The target is a bacterial DNA-binding transcriptional regulator of the MerR family.

Target sequence: MNMKKFSDLVGLSSYTLRYYEKIGLLKHVQRNSSGHRVYSNRDIDWINFIKRLKDTGMPLEEIQKYASLRDIGAQTRADRQALLEKHREKLKQHIQQQVEHLDALEVKIDLYKSGKVS

Starting nanobody, numbered sequentially along the chain: DVQLVESGGGLVQAGGSLGLSCAASGTLSGKIIVGWYRQAPGKQREMVATSMDESSIYYADSAKGRFTISRDNAKNTVYLQMNSLKPEDTAVYYCNYGIETDDGEFDEYWGQGTQVTVSS

Backbone model:
Amino acid sequence: MNMKKFSDLVGLSSYTLRYYEKIGLLKHVQRNSSGHRVYSNRDIDWINFIKRLKDTGMPLEEIQKYASLRDIGAQTRADRQALLEKHREKLKQHIQQQVEHLDALEVKIDLYKSGKVS
Amino acid sequence: DVQLVESGGGLVQAGGSLGLSCAASGTLSGKIIVGWYRQAPGKQREMVATSMDESSIYYADSAKGRFTISRDNAKNTVYLQMNSLKPEDTAVYYCNYGIETDDGEFDEYWGQGTQVTVSS
């Protein structure tokens, strides 16, 4: 599929996709005989994975490290797993903090509902 | 119809600093990704820094912490501030504009390059 259709499908602008290509997050993009980019279903799966890492707060530098290791091949599986495990621990900590913030907010809302807010 | 002119290159001692600039002229329409690349003798051109916008900036490992890319949209100019220069930074430096076309592709524009030489 072409870049415009791929952009619509994955929910990222052509601008963002080109940027990802330049910084090595999106590698080995094929081109047709006219020189235009052609994307595959594997590119869809890869971009959706990257989007999840970004949405859960993984720094761009660490996503790039993961991408570089994946491009090397199977010998980097343990390193790639370690990166994701480190991210999981950070995400768990963030979730716990957000739960605590939500609890504090509920207390404040309850004060308004009971008329105890000055 | 887009032309890029680099300036600011020269000879500097190791540990010194240089500021490069890249002025763009012509019709600039669409979204623009800017970047700096370099090519040392006998080596392939490599990316040094690239920017989609002020919040989306990437540096190659060799440039992190020493180089800063910025741009002035009013002047259509892109900058590369290079600090703590090393002899291995010696190269011809090129600016690059990737300008989005109507079909969602990008046209790539390159300057002629500016020489940076870092002596020990």
């Amino acid at each position: 599929m072409n870049m415009k259709k791929f952009s619509d499908l994955v929910g990222l602008s052509s601008y963002t996709l080109r940027y990802y290509e330049k910084i090595g997050l999106l590698k080995h993009v094929q081109r047709n005989s006219s020189g235009h980019r052609v994307y595959s279903n594997r590119d869809i799966d890869w971009i959706n994975f990257i989007k999840r890492l970004k949405d859960t707060g993984m720094p761009l530098e660490e996503i790039q490290k993961y991408a570089s290791l994946r491009d090397i091949g199977a010998q980097t599986r343990a390193d790639r797993q370690a990166l994701l495990e480190k991210h999981r621990e950070k995400l768990k900590q963030h979730i716990q903090q957000q739960v605590e913030h939500l609890d504090a907010l509920e207390v404040k809302i309850d004060l308004y509902k009971s008329g105890k807010v000055s | 119809d887009v032309q890029l002119v680099e300036s600011g290159g020269g000879l500097v001692q190791a540990g010194g600093s240089l500021g490069l600039s890249c002025a763009a002229s012509g019709t600039l329409s669409g979204k623009i990704i800017v970047g700096w690349y370099r090519q040392a003798p006998g080596k392939q051109r490599e990316m040094v820094a690239t920017s989609m916008d002020e919040s989306s900036i990437y540096y190659a490992d060799s440039a992190k912490g020493r180089f800063t890319i910025s741009r002035d949209n009013a002047k259509n100019t892109v900058y590369l501030q290079m600090n703590s220069l090393k002899p291995e930074d010696t190269a011809v430096y090129y600016c690059n504009y990737g300008i989005e076309t109507d079909d969602g592709e990008f046209d790539e524009y390159w300057g002629q390059g500016t020489q940076v030489t870092v002596s020990s």

Every structure and outcome here is computed, with structure prediction rather than an assay deciding how each candidate fares.

All told, the Y58T variant is predicted to bind the target about as well as the starting nanobody, which remains the parent sequence. In CDR2, Y58 lies against the target's I23 and Q64. Threonine keeps I23, loses Q64 and hydrogen-bonds to the target's Y19, while binder D61 comes close to the like-charged target E61. The gains and losses may simply cancel.

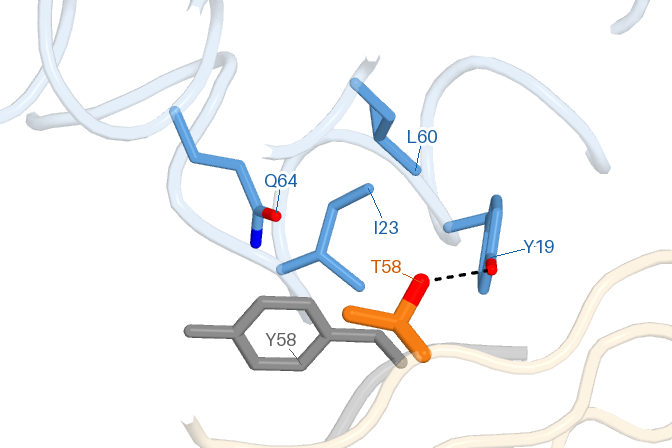
Y58T, with the old side chain in gray, the new one in orange and target residues Y19, I23, L60 and Q64 in blue. In every panel, a dashed line is a polar contact in that particular model; the discussion ignores those that don't recur across predictions.

In the prediction, E108Y appears to compromise binding severely. E108, in CDR3, forms salt bridges with the target's R18 and K22. With tyrosine there is no reliable pose to inspect, but a neutral ring cannot supply that charge pairing.

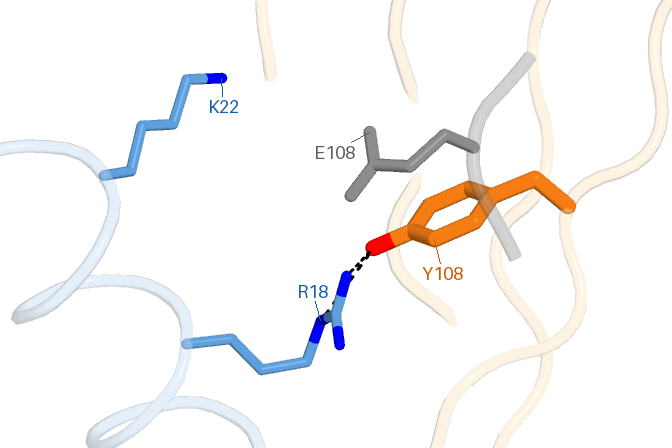
E108Y beside target residues R18 and K22.

If you make E108Q in this binder, predicted binding goes down, and the complex is again uncertain. Glutamine has nearly the shape of glutamate and can still hydrogen-bond, which suggests that R18 and K22 need the negative charge itself.

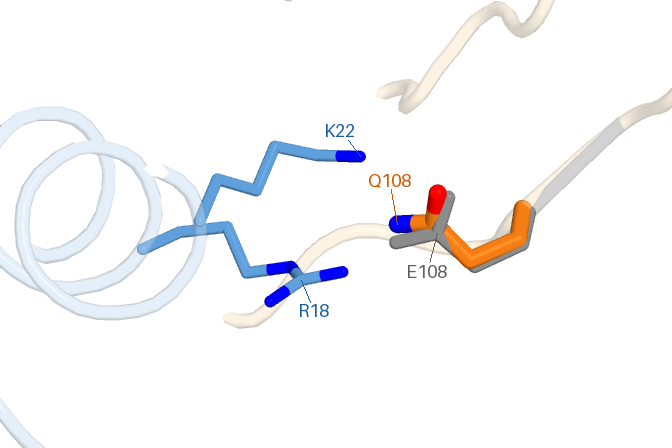
E108Q laid onto the earlier design's pose, with target R18 and K22.

The next replacement is D53M, and what follows for modelled binding is a large impairment. D53, in CDR2, only grazes the target's Y15, and the methionine variant has no dependable pose. So slight a contact does not explain the loss.

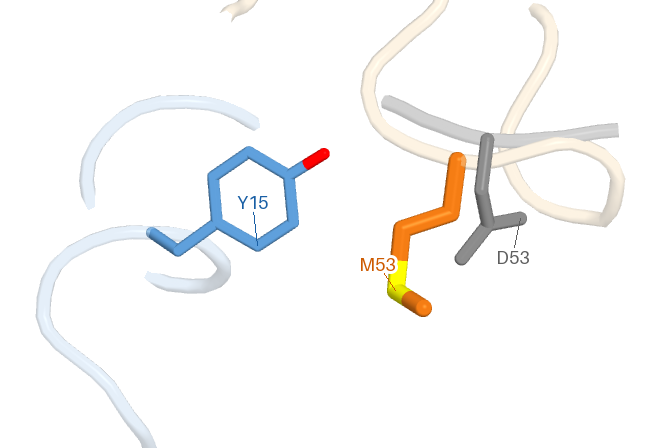
D53M laid onto the earlier design's pose, with target Y15.

I32V has essentially no effect on predicted binding and is not carried forward. This CDR1 residue holds the target's Y15 through a backbone hydrogen bond, which valine preserves, so the missing carbon probably matters little. Elsewhere, binder T50 picks up contact with target I23.

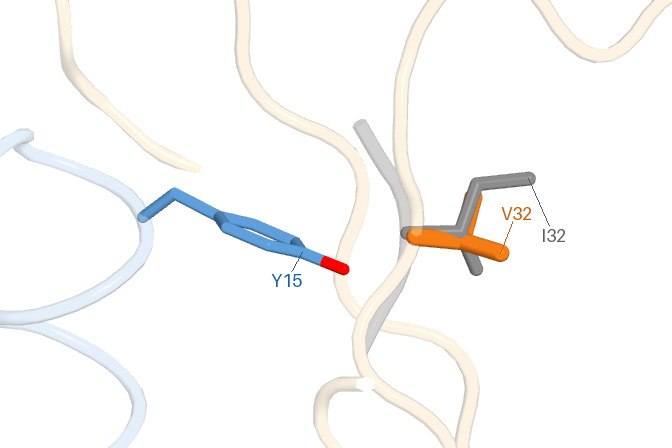
I32V beside target Y15.

The D53F variant is expected to bind the target far more weakly. Like methionine, phenylalanine replaces the aspartate's glancing contact with Y15 and leaves no trustworthy complex. Both are bulkier and hydrophobic, so perhaps room is limited or aspartate helps shape the loop; the contacts cannot tell us.

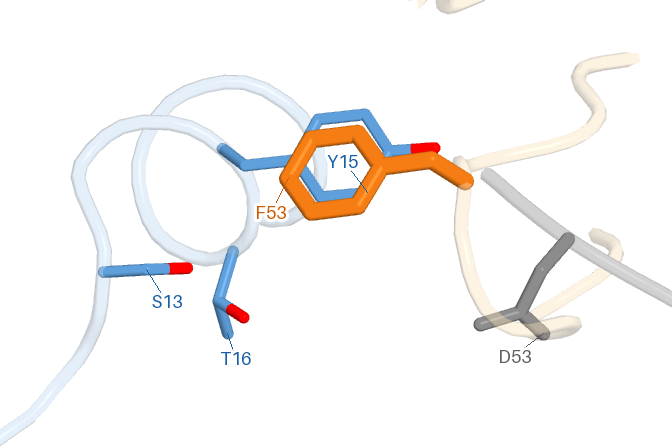
D53F laid onto the earlier design's pose, with target S13, Y15 and T16.

In the model, F106W appears to boost binding, and this candidate becomes the parent sequence. F106, in CDR3, rests against the target's M3, S14, Y15 and R18, and tryptophan keeps all but S14. Binder T50 also gains target I23, while binder I33 loses target K22. The broader indole plausibly covers the Y15 ring and the R18 side chain better, as an aromatic face suits both.

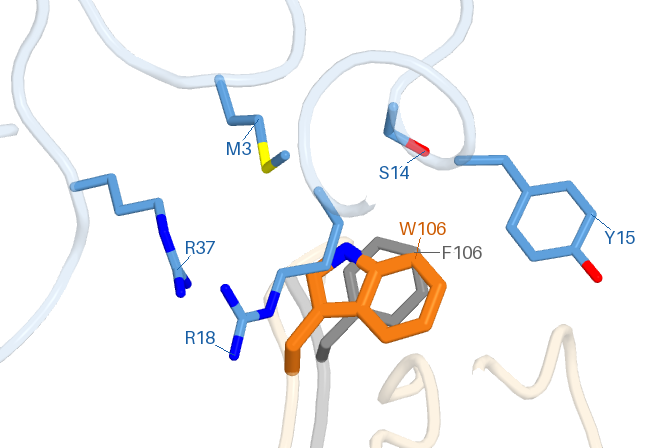
F106W among target residues M3, S14, Y15, R18 and R37.

Make S56A in this new parent, and computed binding goes down. Serine and alanine both sit against the target's Y19 at this CDR2 position, so the contacts leave the drop unexplained. The hydroxyl may help the loop keep its shape.

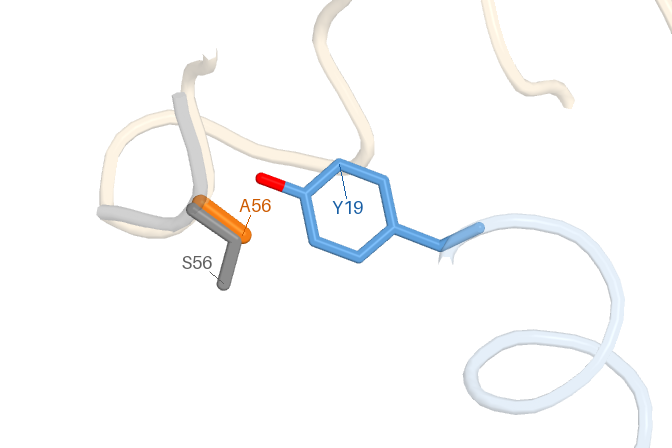
S56A beside target Y19.

The binder is next changed by E108M, and a large predicted impairment follows. Methionine has the length and flexibility to reach toward the target's R18 and K22, but no charge to replace the glutamate's salt bridges. No convincing pose emerges.

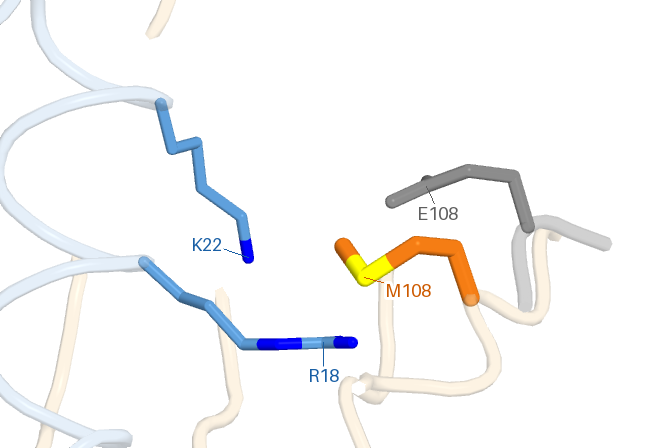
E108M beside target R18 and K22.

E108L sharply weakens predicted binding, again without a reliable complex. Aromatic, amide and aliphatic side chains have now all fallen short of glutamate, so the simplest reading is that position 108 needs an acid facing R18 and K22. Glutamine, the closest mimic, costs the least.

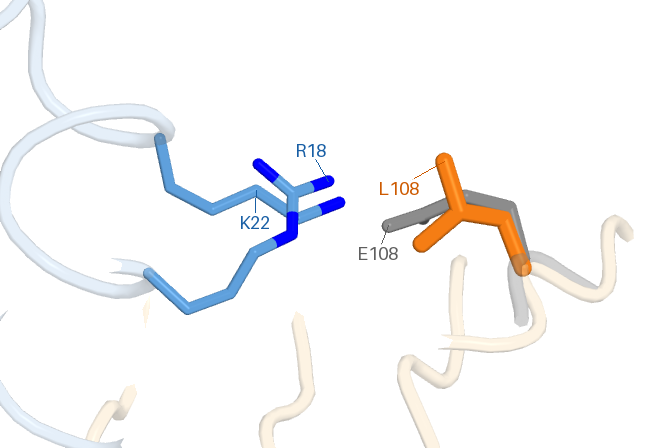
E108L laid onto the earlier design's pose, with target R18 and K22.

All told, the Y58F variant is predicted to bind more strongly, and it joins F106W in the parent sequence. In the F106W background, Y58 lies against the target's I23, L60, E61 and Q64 and hydrogen-bonds to Q64. Phenylalanine keeps all the packing and gives up the hydrogen bond. Presumably that bond does not repay the cost of stripping water from a hydroxyl beside the nonpolar I23 and L60.

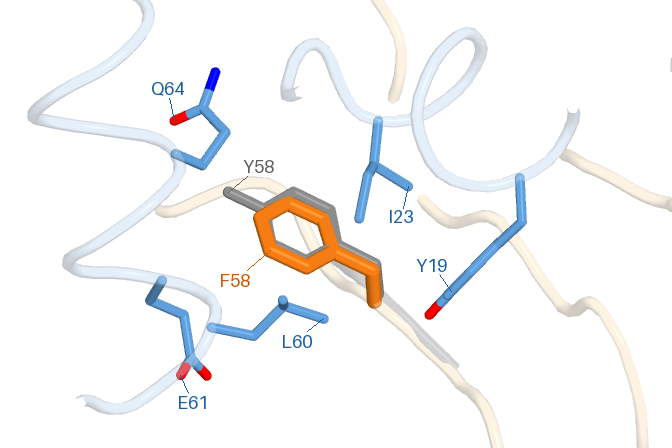
Y58F among target residues Y19, I23, L60, E61 and Q64.

By the prediction, F58N appears to compromise binding. Asparagine restores a hydrogen bond to the target's Q64 and still touches I23, but loses the ring's packing against L60, E61 and Q64. Binder T50 gains contact with target K22. Here too, nonpolar coverage seems worth more than a bond to Q64.

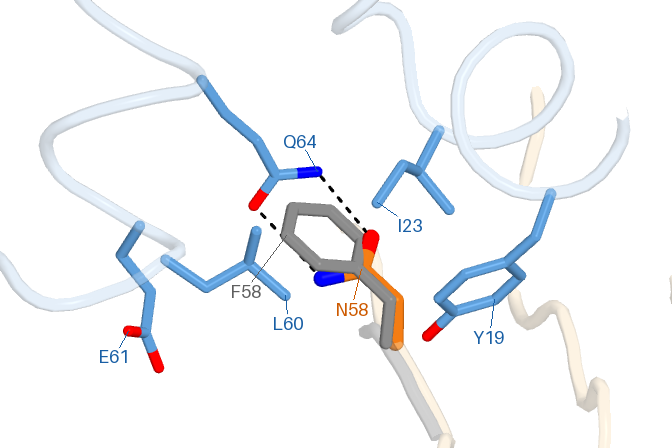
F58N among target residues Y19, I23, L60, E61 and Q64.

If you make M52K, predicted binding stays put, and the parent keeps its methionine. This CDR2 residue makes a backbone hydrogen bond to the target's Y15 and leans on Y15 and Y19. Lysine does the same, probably with its aliphatic stem, and also reaches T16. Binder I57 gains a backbone hydrogen bond to Y19, with no net benefit.

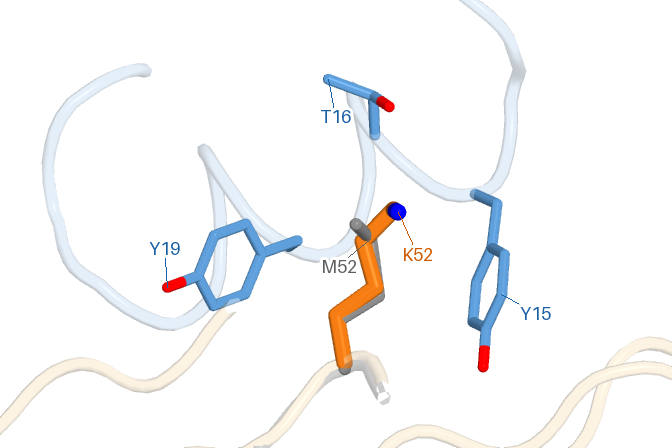
M52K beside target Y15, T16 and Y19.

The next candidate carries T50E, and the modelled result is a large impairment. T50, in CDR2, nestles against the target's Y19 and I23. The glutamate variant cannot be placed with confidence, but a longer, charged side chain is likely a poor fit for that close, largely nonpolar contact.

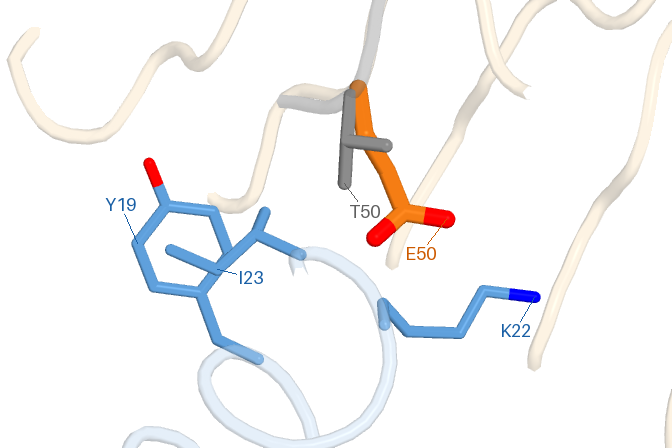
T50E laid onto the earlier design's pose, with target Y19, K22 and I23.

G98D improves predicted binding and is carried into the parent sequence alongside F106W and Y58F. The CDR3 glycine has no consistent contact with the target, whereas aspartate packs against R18 and K22 and forms salt bridges with them. These are the residues E108 already engages, so the basic patch apparently rewards more negative charge. Binder E105 also gains a salt bridge to target R31, and binder I57 a backbone hydrogen bond to target Y19, which may contribute.

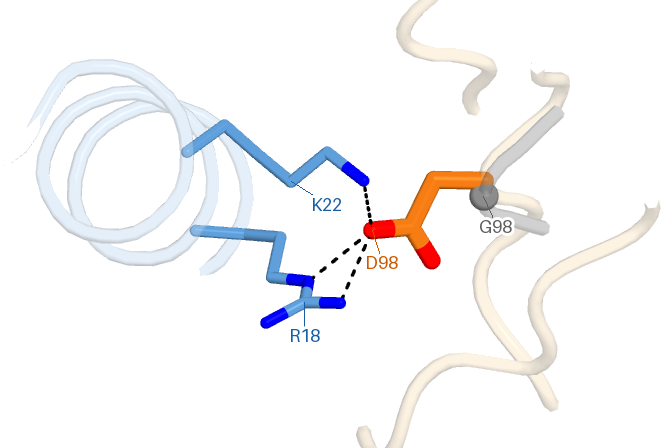
G98D beside target R18 and K22.

The F58L variant is expected to bind the target more weakly. Leucine keeps the target's I23, E61 and Q64 but no longer reaches L60. Backbone hydrogen bonds to target Y19 appear at binder positions 50, 56 and 58, and binder I33 regains target K22, but binder E105 loses its salt bridge to R31. Hydrophobicity alone seems insufficient, and the flat ring probably spans this surface better.

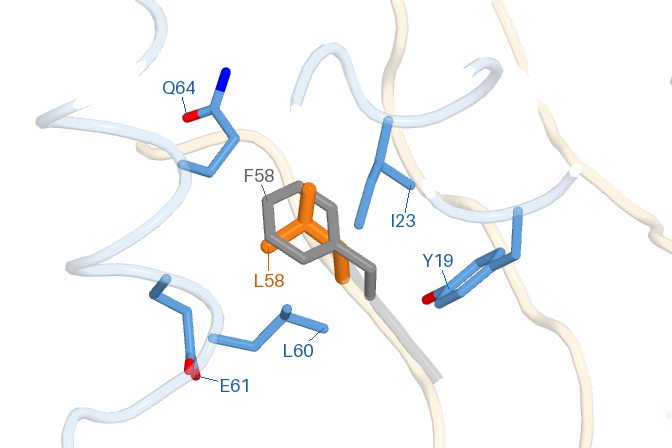
F58L among target residues Y19, I23, L60, E61 and Q64.

In the model, T50L appears to compromise binding. Leucine gives up threonine's packing on the target's Y19 and I23 and touches K22 instead. Binder I33 also meets K22, and binder S56 and F58 gain backbone hydrogen bonds to Y19, without making up the loss. Taken with T50E, this suggests that the site prefers a compact side chain.

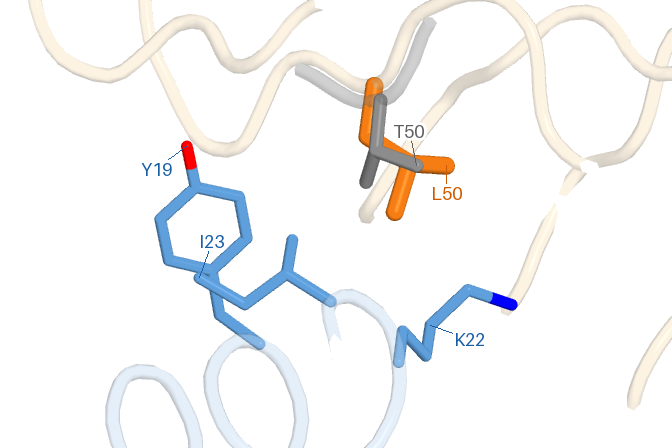
T50L beside target Y19, K22 and I23.

Make M52K again, now with D98 present, and predicted binding once more stays put. Lysine keeps the backbone hydrogen bond to the target's Y15 and the packing on Y15 and Y19, and adds T16. Either long side chain seems to serve, and the parent retains methionine.

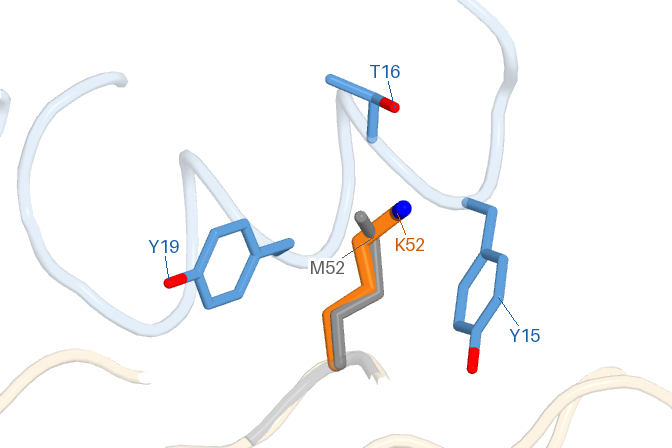
M52K with target residues Y15, T16 and Y19.

The best design is therefore Y58F+G98D+F106W, which is predicted to bind far better than the starting nanobody, although confidence in its modelled interface is only moderate.

Final sequence: DVQLVESGGGLVQAGGSLGLSCAASGTLSGKIIVGWYRQAPGKQREMVATSMDESSIFYADSAKGRFTISRDNAKNTVYLQMNSLKPEDTAVYYCNYDIETDDGEWDEYWGQGTQVTVSS

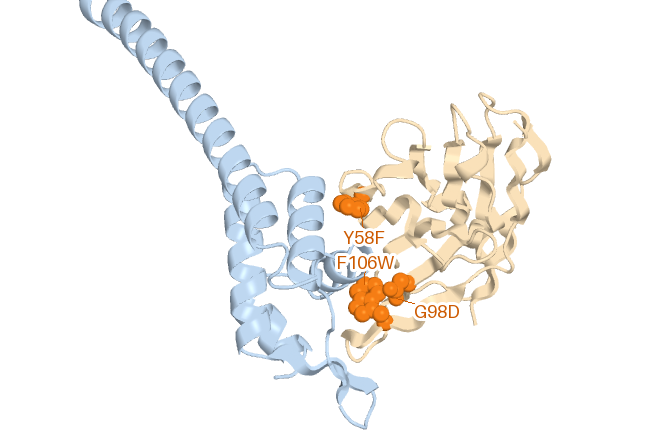
The final complex, with the target in pale blue, the binder in pale orange and the side chains that differ from the start as orange spheres.

For this target, the predictions favor acids facing the helical residues R18 and K22, supplied by binder E108 and D98. Binder E105 pairs with R31 and R37 on the target's strands, though it was never varied. They also favor aromatic packing: tryptophan at binder position 106 against Y15 and R18, and phenylalanine at 58 across I23, L60, E61 and Q64. Around the target's Y15 and Y19, the binder relies on packing and on backbone hydrogen bonds from positions 32, 52 and 57, with valine tolerated at 32 and lysine at 52. The predictions prefer to keep the small, polar T50, D53 and S56. They disfavor neutralizing position 108, enlarging 50, putting bulky hydrophobic groups at 53, trimming 56 to alanine, and trading the phenylalanine at 58 for leucine or asparagine.